Engineer: The target is a DUF4265 domain-containing protein from Comamonadaceae.

Target sequence: MTTFVRLSELLDAFEWVSAVGPFENNAYVSRETGKIWLVSDLDDSGDEPPADVDDDSLYLAVPSKNELDLGRSLALEFTEEHVPARSVEVRGFFGRPGAYGKFKSLLDAIGMLDTWHAYESNGIEQALRAWADQNGIQFTAEPP

Starting minibinder sequence: SKPFSQDSAQKVADIYKEVFGEKNKDAKELIEKHAKEVKSLKSHHDRQLSFFRFIRDNGLEDEF

The two are predicted to dock like this:
Amino acid sequence: MTTFVRLSELLDAFEWVSAVGPFENNAYVSRETGKIWLVSDLDDSGDEPPADVDDDSLYLAVPSKNELDLGRSLALEFTEEHVPARSVEVRGFFGRPGAYGKFKSLLDAIGMLDTWHAYESNGIEQALRAWADQNGIQFTAEPP
Amino acid sequence: SKPFSQDSAQKVADIYKEVFGEKNKDAKELIEKHAKEVKSLKSHHDRQLSFFRFIRDNGLEDEF
């Protein structure tokens, strides 16, 4: 079975499930229709998900940033590729509080913050395309 | 039960403002400015997504 999804909607779902904070966010792709259901313990809208949304035979759970290793690993890869002279310093940030803040402050100070945002966006898209391919998802055209 | 008159996007904004309160006044001010900007978005989900991206783009995820 092939499931058809818009990449922009999958990227939104990824951002949803990767959100930090004192709340629980999940997202589910209908294998049959490609509709994406966004679920949160904070959501009090009228958009009620299907009762069987946790059935893995019917729905795919969208992976989070942590599940795809798109945090520390991606930052270290970026540093080795674009700012290798700072790799030891950047490795020293991780494993301590405030690692991403220190990382982004360093990049901002050397004019690399926009380059990092583009690298991160591309890395997220590549990881989601690989996950989608492994799960029988093809992407439809985006609206103009 | 959830408050009838509140939406989940406003709950997210209020949570983030509280987390950053006095410990990061610059982030709190940016969140308040961002909250005014997202009111033009039609969907509560789109407003929430906007805050999630804002936190990530500004390197604030370490606060959680």
């Amino acid at each position: 079975m092939t499931t058809f999804v818009r990449l922009s909607e999958l990227l939104d779902a990824f951002e949803w499930v990767s959100a930090v904070g004192p709340f629980e966010n999940n997202a589910y792709v209908s294998r049959e229709t490609g509709k994406i259901w966004l679920v949160s313990d904070l959501d009090d809208s009228g958009d009620e998900p299907p009762a069987d949304v946790d059935d893995d035979s019917l729905y795919l759970a969208v992976p989070s940033k942590n599940e795809l290793d798109l945090g520390r690993s991606l930052a270290l890869e970026f540093t080795e590729e674009h700012v290798p002279a700072r790799s030891v310093e950047v490795r020293g940030f991780f494993g301590r509080p405030g690692a991403y803040g220190k990382f982004k402050s360093l990049l901002d100070a050397i004019g690399m913050l926009d380059t990092w945002h583009a690298y991160e966006s591309n890395g997220i898209e590549q990881a989601l395309r690989a996950w989608a391919d492994q799960n029988g998802i093809q992407f439809t055209a985006e609206p103009p | 039960s959830k408050p009838f008159s509140q939406d989940s996007a406003q709950k997210v904004a209020d949570i983030y403002k509280e987390v950053f309160g006095e410990k990061n006044k610059d982030a709190k001010e940016l969140i308040e400015k961002h909250a005014k900007e997202v009111k033009s978005l039609k969907s509560h989900h789109d407003r929430q997504l906007s805050f999630f991206r804002f936190i990530r783009d500004n390197g604030l995820e370490d606060e959680f």

Analyst: All structures and binding effects discussed here come from computation rather than measurement.

Engineer: The first trial puts Ser5Asn in the binder's opening loop and Val12Thr in helix 1. What happens?

Analyst: Predicted binding is weaker than for the starting design, which stays the incumbent. Binder Ser5 has no stable contact, and Val12 only grazes target Leu42. Threonine keeps valine's shape but adds a hydroxyl, which may suit that nonpolar neighbor poorly. The variant cannot be placed reliably on the target, so its new contacts are unknown.

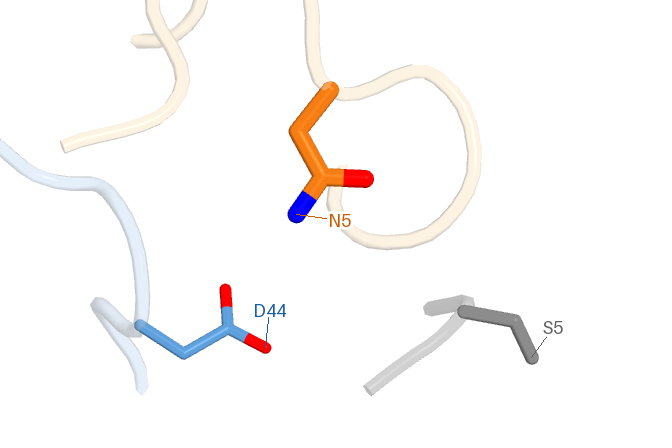
Binder Ser5Asn overlaid on the incumbent's pose near target Asp44, with the old side chain gray, the new one orange and target residues blue. Only one of the repeated predictions is pictured each time, with dashes for its possible hydrogen bonds; only those that persist from model to model count as bonds in the text.

Engineer: What about Ile55Gly and Asp57Glu, both in helix 3?

Analyst: That pair is predicted to be strongly deleterious. Binder Ile55 and Asp57 only brush target Val20 and His117, respectively, which hardly explains so large a loss, and no dependable bound structure emerges. Glycine may destabilize the helix and remove packing within the binder.

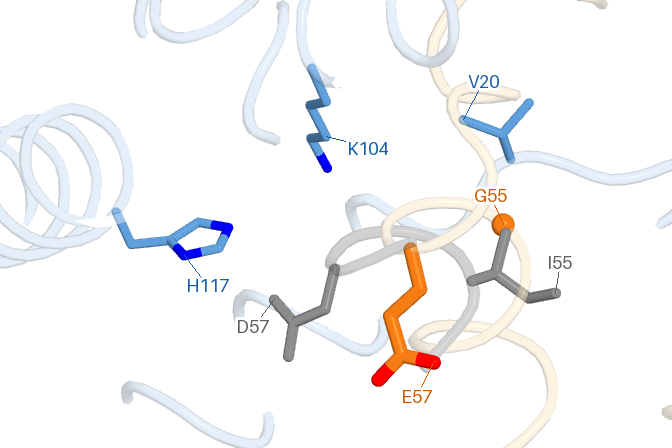
Binder Ile55Gly and Asp57Glu, with target Val20, Lys104 and His117.

Engineer: On the same helix, how do Arg53Glu and Arg56Ile fare?

Analyst: Predicted affinity is much lower. Binder Arg53 forms a salt bridge with target Asp12 and rests against Glu15. Binder Arg56 pairs with target Glu15 and Glu120, while its backbone hydrogen-bonds to Lys104. The variant's placement is uncertain, but removing both positive charges and adding a negative one probably turns attraction to this acidic patch into repulsion.

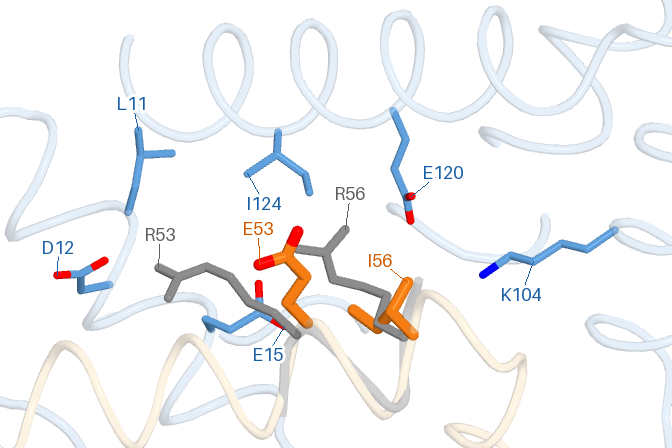
Binder Arg53Glu and Arg56Ile overlaid on the incumbent's pose, with target Asp12, Glu15, Lys104 and Glu120.

Engineer: And Lys39Glu in helix 2 with Ser50Thr in helix 3?

Analyst: The combination is computed to be unfavorable. Neither original residue touches the target consistently, and the variant has no clear binding mode, so the contacts leave this result unexplained.

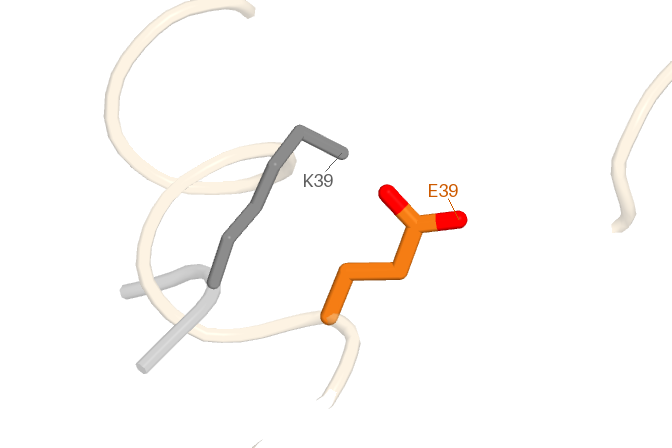
Binder Lys39Glu, with no target residue near enough to show.

Engineer: What comes of Asp7Tyr in the opening loop and Asp62His in the tail loop?

Analyst: Predicted affinity is lower. Binder Asp7 has no regular partner, but Asp62 nestles against target Gly98, Ala99 and Tyr100 and hydrogen-bonds to the backbone of Ala99, Tyr100 and Gly101. A small carboxylate is well suited to accepting bonds from backbone amides. Histidine probably cannot reproduce that arrangement, although its contacts are unresolved and the tyrosine may also contribute.

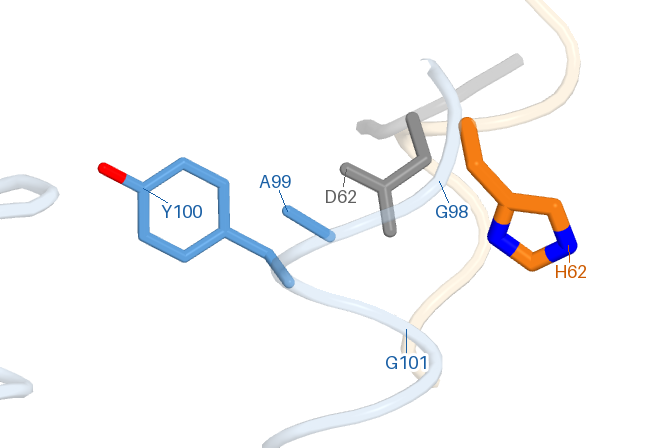
Binder Asp62His beside target Gly98, Ala99, Tyr100 and Gly101.

Engineer: How about Pro3His in the opening loop with Arg53Leu in helix 3?

Analyst: Together they are predicted to be deleterious. Binder Pro3 makes no lasting contact, whereas Arg53 pairs with target Asp12. There is no trustworthy model of the new complex, but leucine cannot form that salt bridge. Like the glutamate variant, this suggests that position 53 benefits from a positive charge.

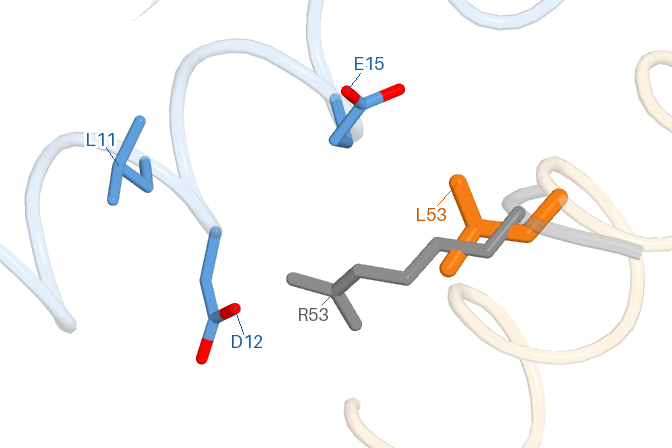
Binder Arg53Leu, with target Leu11, Asp12 and Glu15.

Engineer: What do Phe52Ala and Ile55Ser do in helix 3?

Analyst: They make predicted binding weaker. Binder Phe52 lies against target Trp16, Ala19 and Phe23, a hydrophobic surface that suits an aromatic ring, while Ile55 skims target Val20. Alanine and serine would probably cover much less of that surface, though where they end up is unclear.

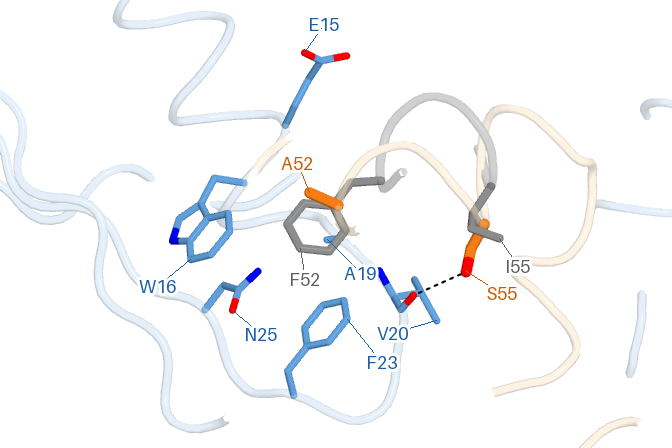
Binder Phe52Ala and Ile55Ser, with target Trp16, Ala19, Val20 and Phe23.

Engineer: Suppose Tyr16Arg in helix 1 comes with Phe64Met at the binder's C-terminus.

Analyst: That is computed to be unfavorable. Binder Tyr16 hydrogen-bonds to the backbone of target Val20 and leans on Phe23, and binder Phe64 covers target Val20, Gly21 and Pro22. Both rings thus hold the same target loop. Flexible replacements may fit it less well, but the variant yields no reliable geometry to check.

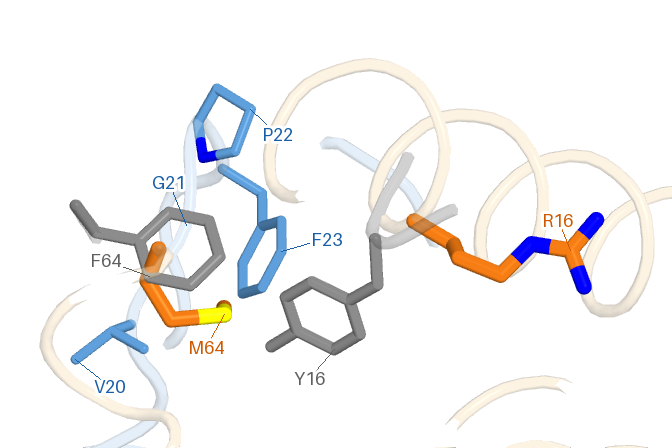
Binder Tyr16Arg and Phe64Met overlaid on the incumbent's pose, with target Val20, Gly21, Pro22 and Phe23.

Engineer: Back in helix 3, what about Leu49His and Arg56Leu?

Analyst: Predicted affinity is lower than the incumbent's. Binder Leu49 fits against target Asp12, Glu15 and Trp16, and histidine changes both its shape and its polarity. Leucine at 56 cannot keep the salt bridges to target Glu15 and Glu120. With the variant's position undetermined, either change could be responsible.

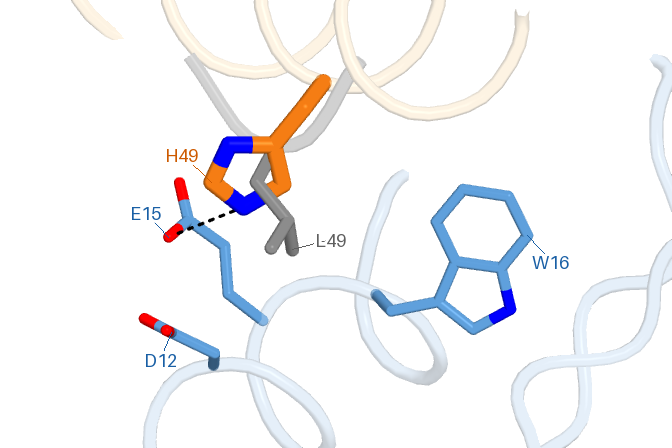
Binder Leu49His, with target Asp12, Glu15 and Trp16.

Engineer: And if Arg56Leu is paired with Leu49Met instead?

Analyst: Predicted binding is again weaker, with no well-defined complex. Methionine keeps position 49 hydrophobic beside target Trp16, yet the pair still falls short. Losing binder Arg56 is a plausible shared cause, although no trial changes it alone.

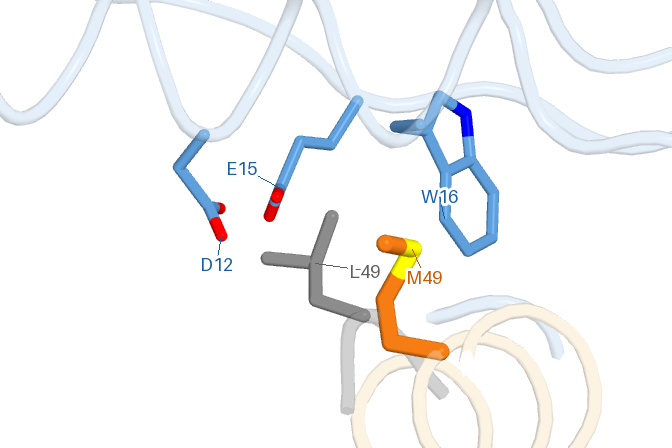
Binder Leu49Met, with target Asp12, Glu15 and Trp16.

Engineer: How do Ser8Phe and Ile15His in helix 1 compare?

Analyst: They are predicted to be deleterious. Binder Ser8 hydrogen-bonds to the backbone of target Leu42, and binder Ile15 sits against target Pro22 and Leu42. Phenylalanine removes the hydroxyl and adds bulk, while histidine brings polarity to a nonpolar contact. Either might disturb the fit, but the new arrangement is too uncertain to tell.

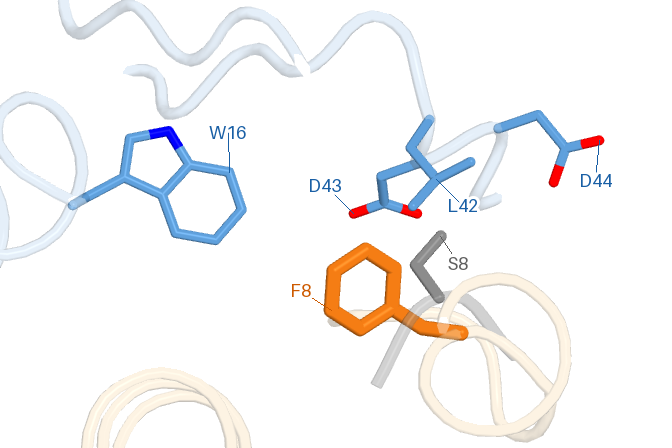
Binder Ser8Phe, with target Trp16, Leu42, Asp43 and Asp44.

Engineer: What about Tyr16Met in helix 1 and Phe64Lys in the tail?

Analyst: Lower affinity is predicted, and the variant finds no convincing placement. Methionine lacks the tyrosine hydroxyl that can bond to the backbone of target Val20, and lysine offers no flat face to target Gly21 and Pro22. Both replacement pairs at these positions suggest that this loop prefers aromatic partners.

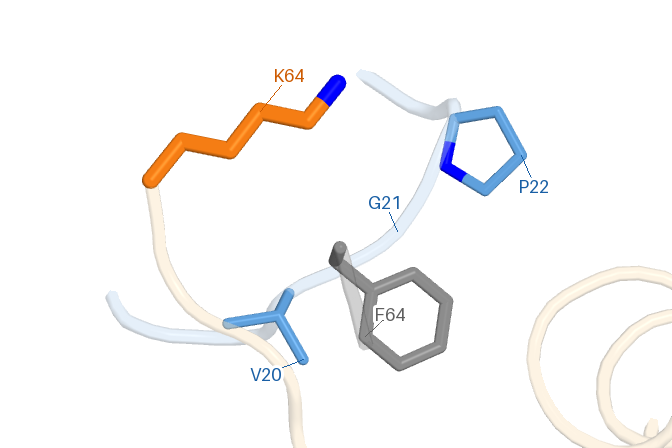
Binder Phe64Lys overlaid on the incumbent's pose, with target Val20, Gly21 and Pro22.

Engineer: What happens with Ser5Asn in the opening loop and His45Arg in helix 3?

Analyst: Predicted binding is stronger, and this variant becomes the incumbent. Binder Asn5 lightly touches target Ser45, where serine had no steady partner. Binder Arg45 keeps histidine's packing against target Trp16 and Leu38 but loses its hydrogen bond to Asp43. Elsewhere, binder Val12 and Ile15 gain contact with target Phe23, so better hydrophobic packing may explain the gain. Ser5Asn also appears in the unfavorable pairing with Val12Thr, but neither trial isolates its effect.

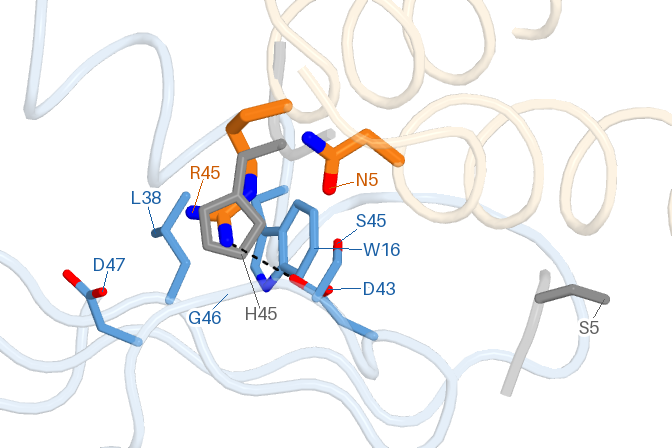
Binder Ser5Asn and His45Arg, with target Trp16, Leu38, Asp43, Ser45 and Asp47.

Engineer: From that incumbent, how do Ile15Val and Tyr16Thr in helix 1 fare?

Analyst: They are computed to be highly unfavorable. Binder Ile15 meets target Pro22 and Phe23, while binder Tyr16 contacts that same phenylalanine and bonds to the backbone of target Val20. The new contacts cannot be assigned, but both replacements are shorter and probably struggle to reach the loop.

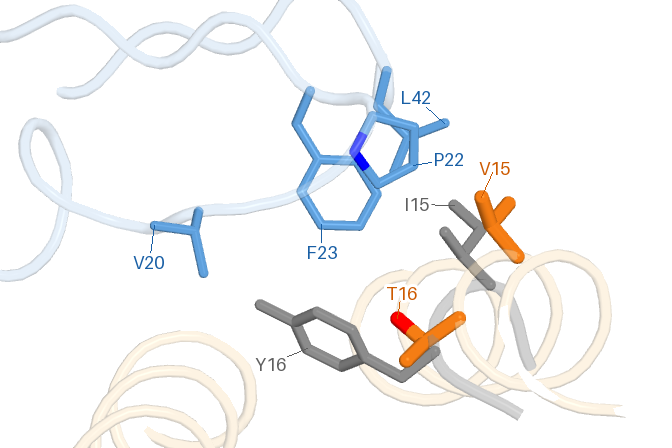
Binder Ile15Val and Tyr16Thr, with target Val20, Pro22, Phe23 and Leu42.

Engineer: And Asn5His in the opening loop with Tyr16Arg in helix 1?

Analyst: Predicted binding is far weaker, without a credible bound arrangement. Binder Asn5 only grazes target Ser45, so losing the tyrosine's hold on target Val20 and Phe23 seems the likelier cause. Arginine, methionine and threonine at position 16 all accompany losses, though always alongside another mutation.

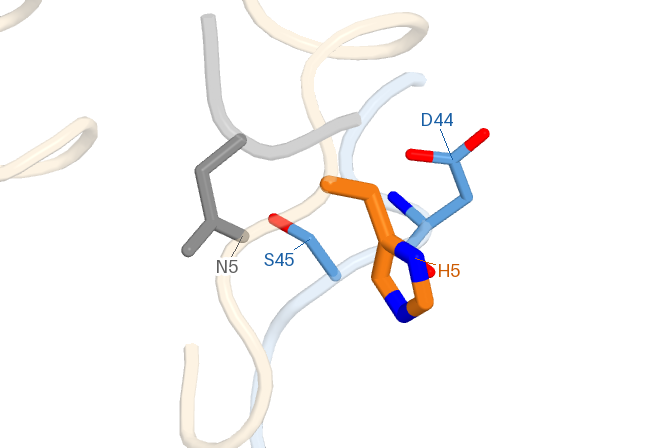
Binder Asn5His overlaid on the incumbent's pose, with target Asp44 and Ser45.

Engineer: In the tail loop, what is the effect of Glu61Ile and Asp62Asn?

Analyst: Predicted affinity is much lower. Binder Glu61 forms salt bridges with target Lys65 and Lys104 and rests on Val20 and Tyr100. Isoleucine cannot pair with those lysines. Asparagine at 62 keeps aspartate's size but is a weaker acceptor for the backbone around target Ala99. The complex is poorly defined, but the result suggests that the tail's negative charge matters.

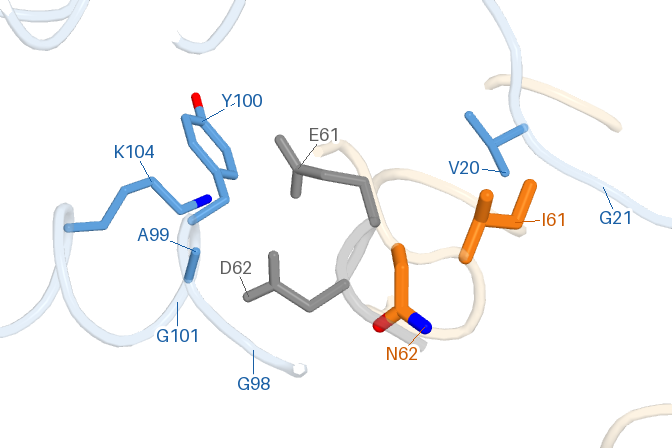
Binder Glu61Ile and Asp62Asn, with target Val20, Ala99, Tyr100, Gly101 and Lys104.

Engineer: What about Ser8Thr in helix 1 with Asp57Glu in helix 3?

Analyst: The pair is predicted to be neutral, so the incumbent stays. Its Ser8 brushes target Asp44 and Ser45, and threonine makes similarly faint contact with target Leu42, Asp43 and Ser45. Binder Asp57 lies near the like charge of target Glu120, whereas glutamate just reaches target Lys104 and His117. Binder Asp46 also no longer sits close to target Asp12, yet there is no net gain. Tolerance of Asp57Glu here points toward Ile55Gly as the problem in their earlier pairing.

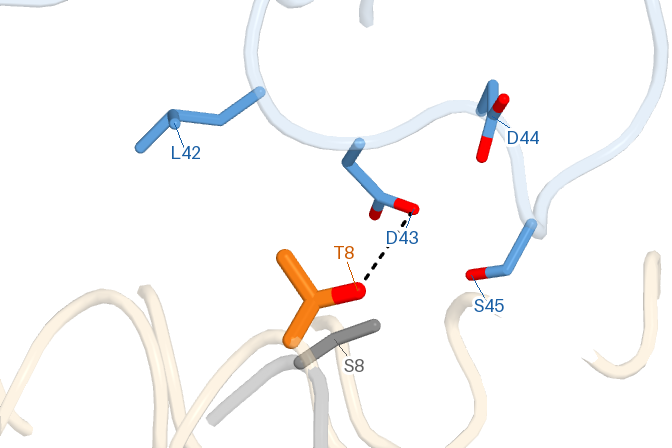
Binder Ser8Thr, with target Leu42, Asp43, Asp44 and Ser45.

Engineer: How do Gln48Leu and Phe51Leu in helix 3 do?

Analyst: They are predicted to be beneficial, and both join the incumbent. Binder Leu48 keeps glutamine's contact with target Trp16 and adds target Ser45, and a nonpolar side chain plausibly suits the indole ring better. Position 51 has no consistent target contact before or after. Binder Ser8 gains hydrogen bonds to target Ser45 and the backbone of Asp43 and Asp44. In exchange, binder Ile15 and Tyr16 lose their packing against target Phe23, and binder Arg45 leaves target Trp16. Neither mutation can take sole credit.

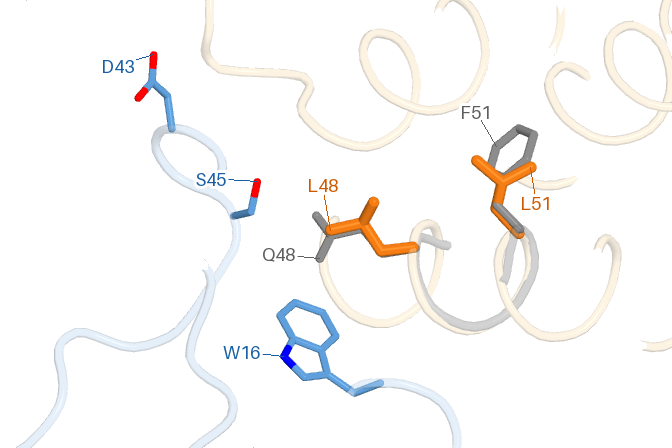
Binder Gln48Leu and Phe51Leu, with target Trp16, Asp43 and Ser45.

Engineer: What do Val38Ile and Leu41Lys in helix 2 give?

Analyst: Predicted affinity is higher, and both are carried forward. Neither position engages the target steadily, before or after. Binder Ser8 loses its hydrogen bonds to target Asp44 and Ser45, and binder Glu61 loses its packing against target Val20, so the contacts do not explain the gain. An effect on the binder's own fold is possible.

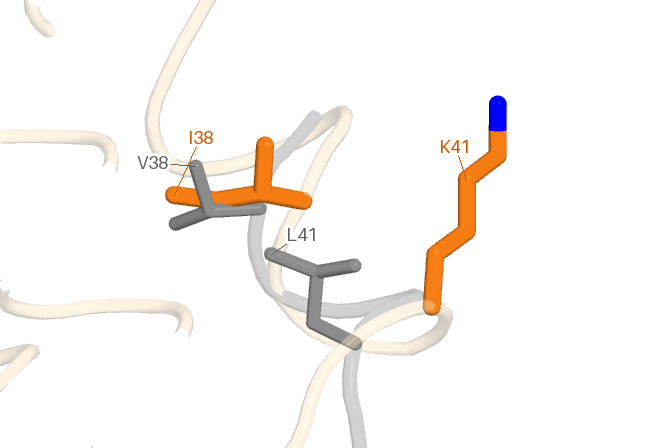
Binder Val38Ile and Leu41Lys, with no target residue near enough to show.

Engineer: Which design is best overall?

Analyst: The one carrying Ser5Asn, Val38Ile, Leu41Lys, His45Arg, Gln48Leu and Phe51Leu. Its predicted binding is far stronger than the starting design's, and its interface is modelled with confidence.

Final sequence: SKPFNQDSAQKVADIYKEVFGEKNKDAKELIEKHAKEIKSKKSHRDRLLSLFRFIRDNGLEDEF

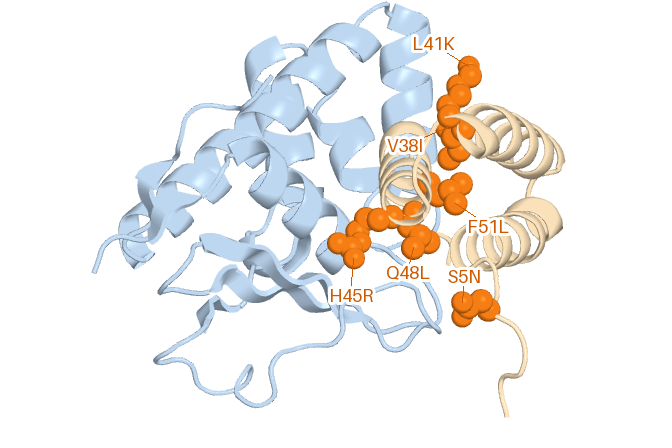
The whole final complex, with the target pale blue, the binder pale orange and side chains that differ from the start as orange spheres.

Engineer: So what does this target want from a binder?

Analyst: The predictions favor a hydrophobic center on helix 3, with binder Leu48, Leu49 and aromatic Phe52 around target Trp16. Beside it they favor positive charges: binder Arg53 and Arg56 for the patch of target Asp12, Glu15 and Glu120, and binder Arg45, which in the final model rests on target Leu38 and forms a salt bridge with Asp47.

The target loop from Val20 to Pro22 appears to suit binder Tyr16, Phe64 and nonpolar Ile15. A small hydroxyl side chain at binder position 8 fits beside target Asp43. The favored tail is acidic, with binder Glu61 pairing with target Lys65 and binder Asp62 bonding to the backbone of target Gly98 and Ala99.

The predictions argue against removing the charges at binder positions 53, 56, 61 and 62, replacing the rings at 16, 52 and 64, or putting glycine or serine at 55. Because every trial pairs two mutations, each preference at a single position remains an inference.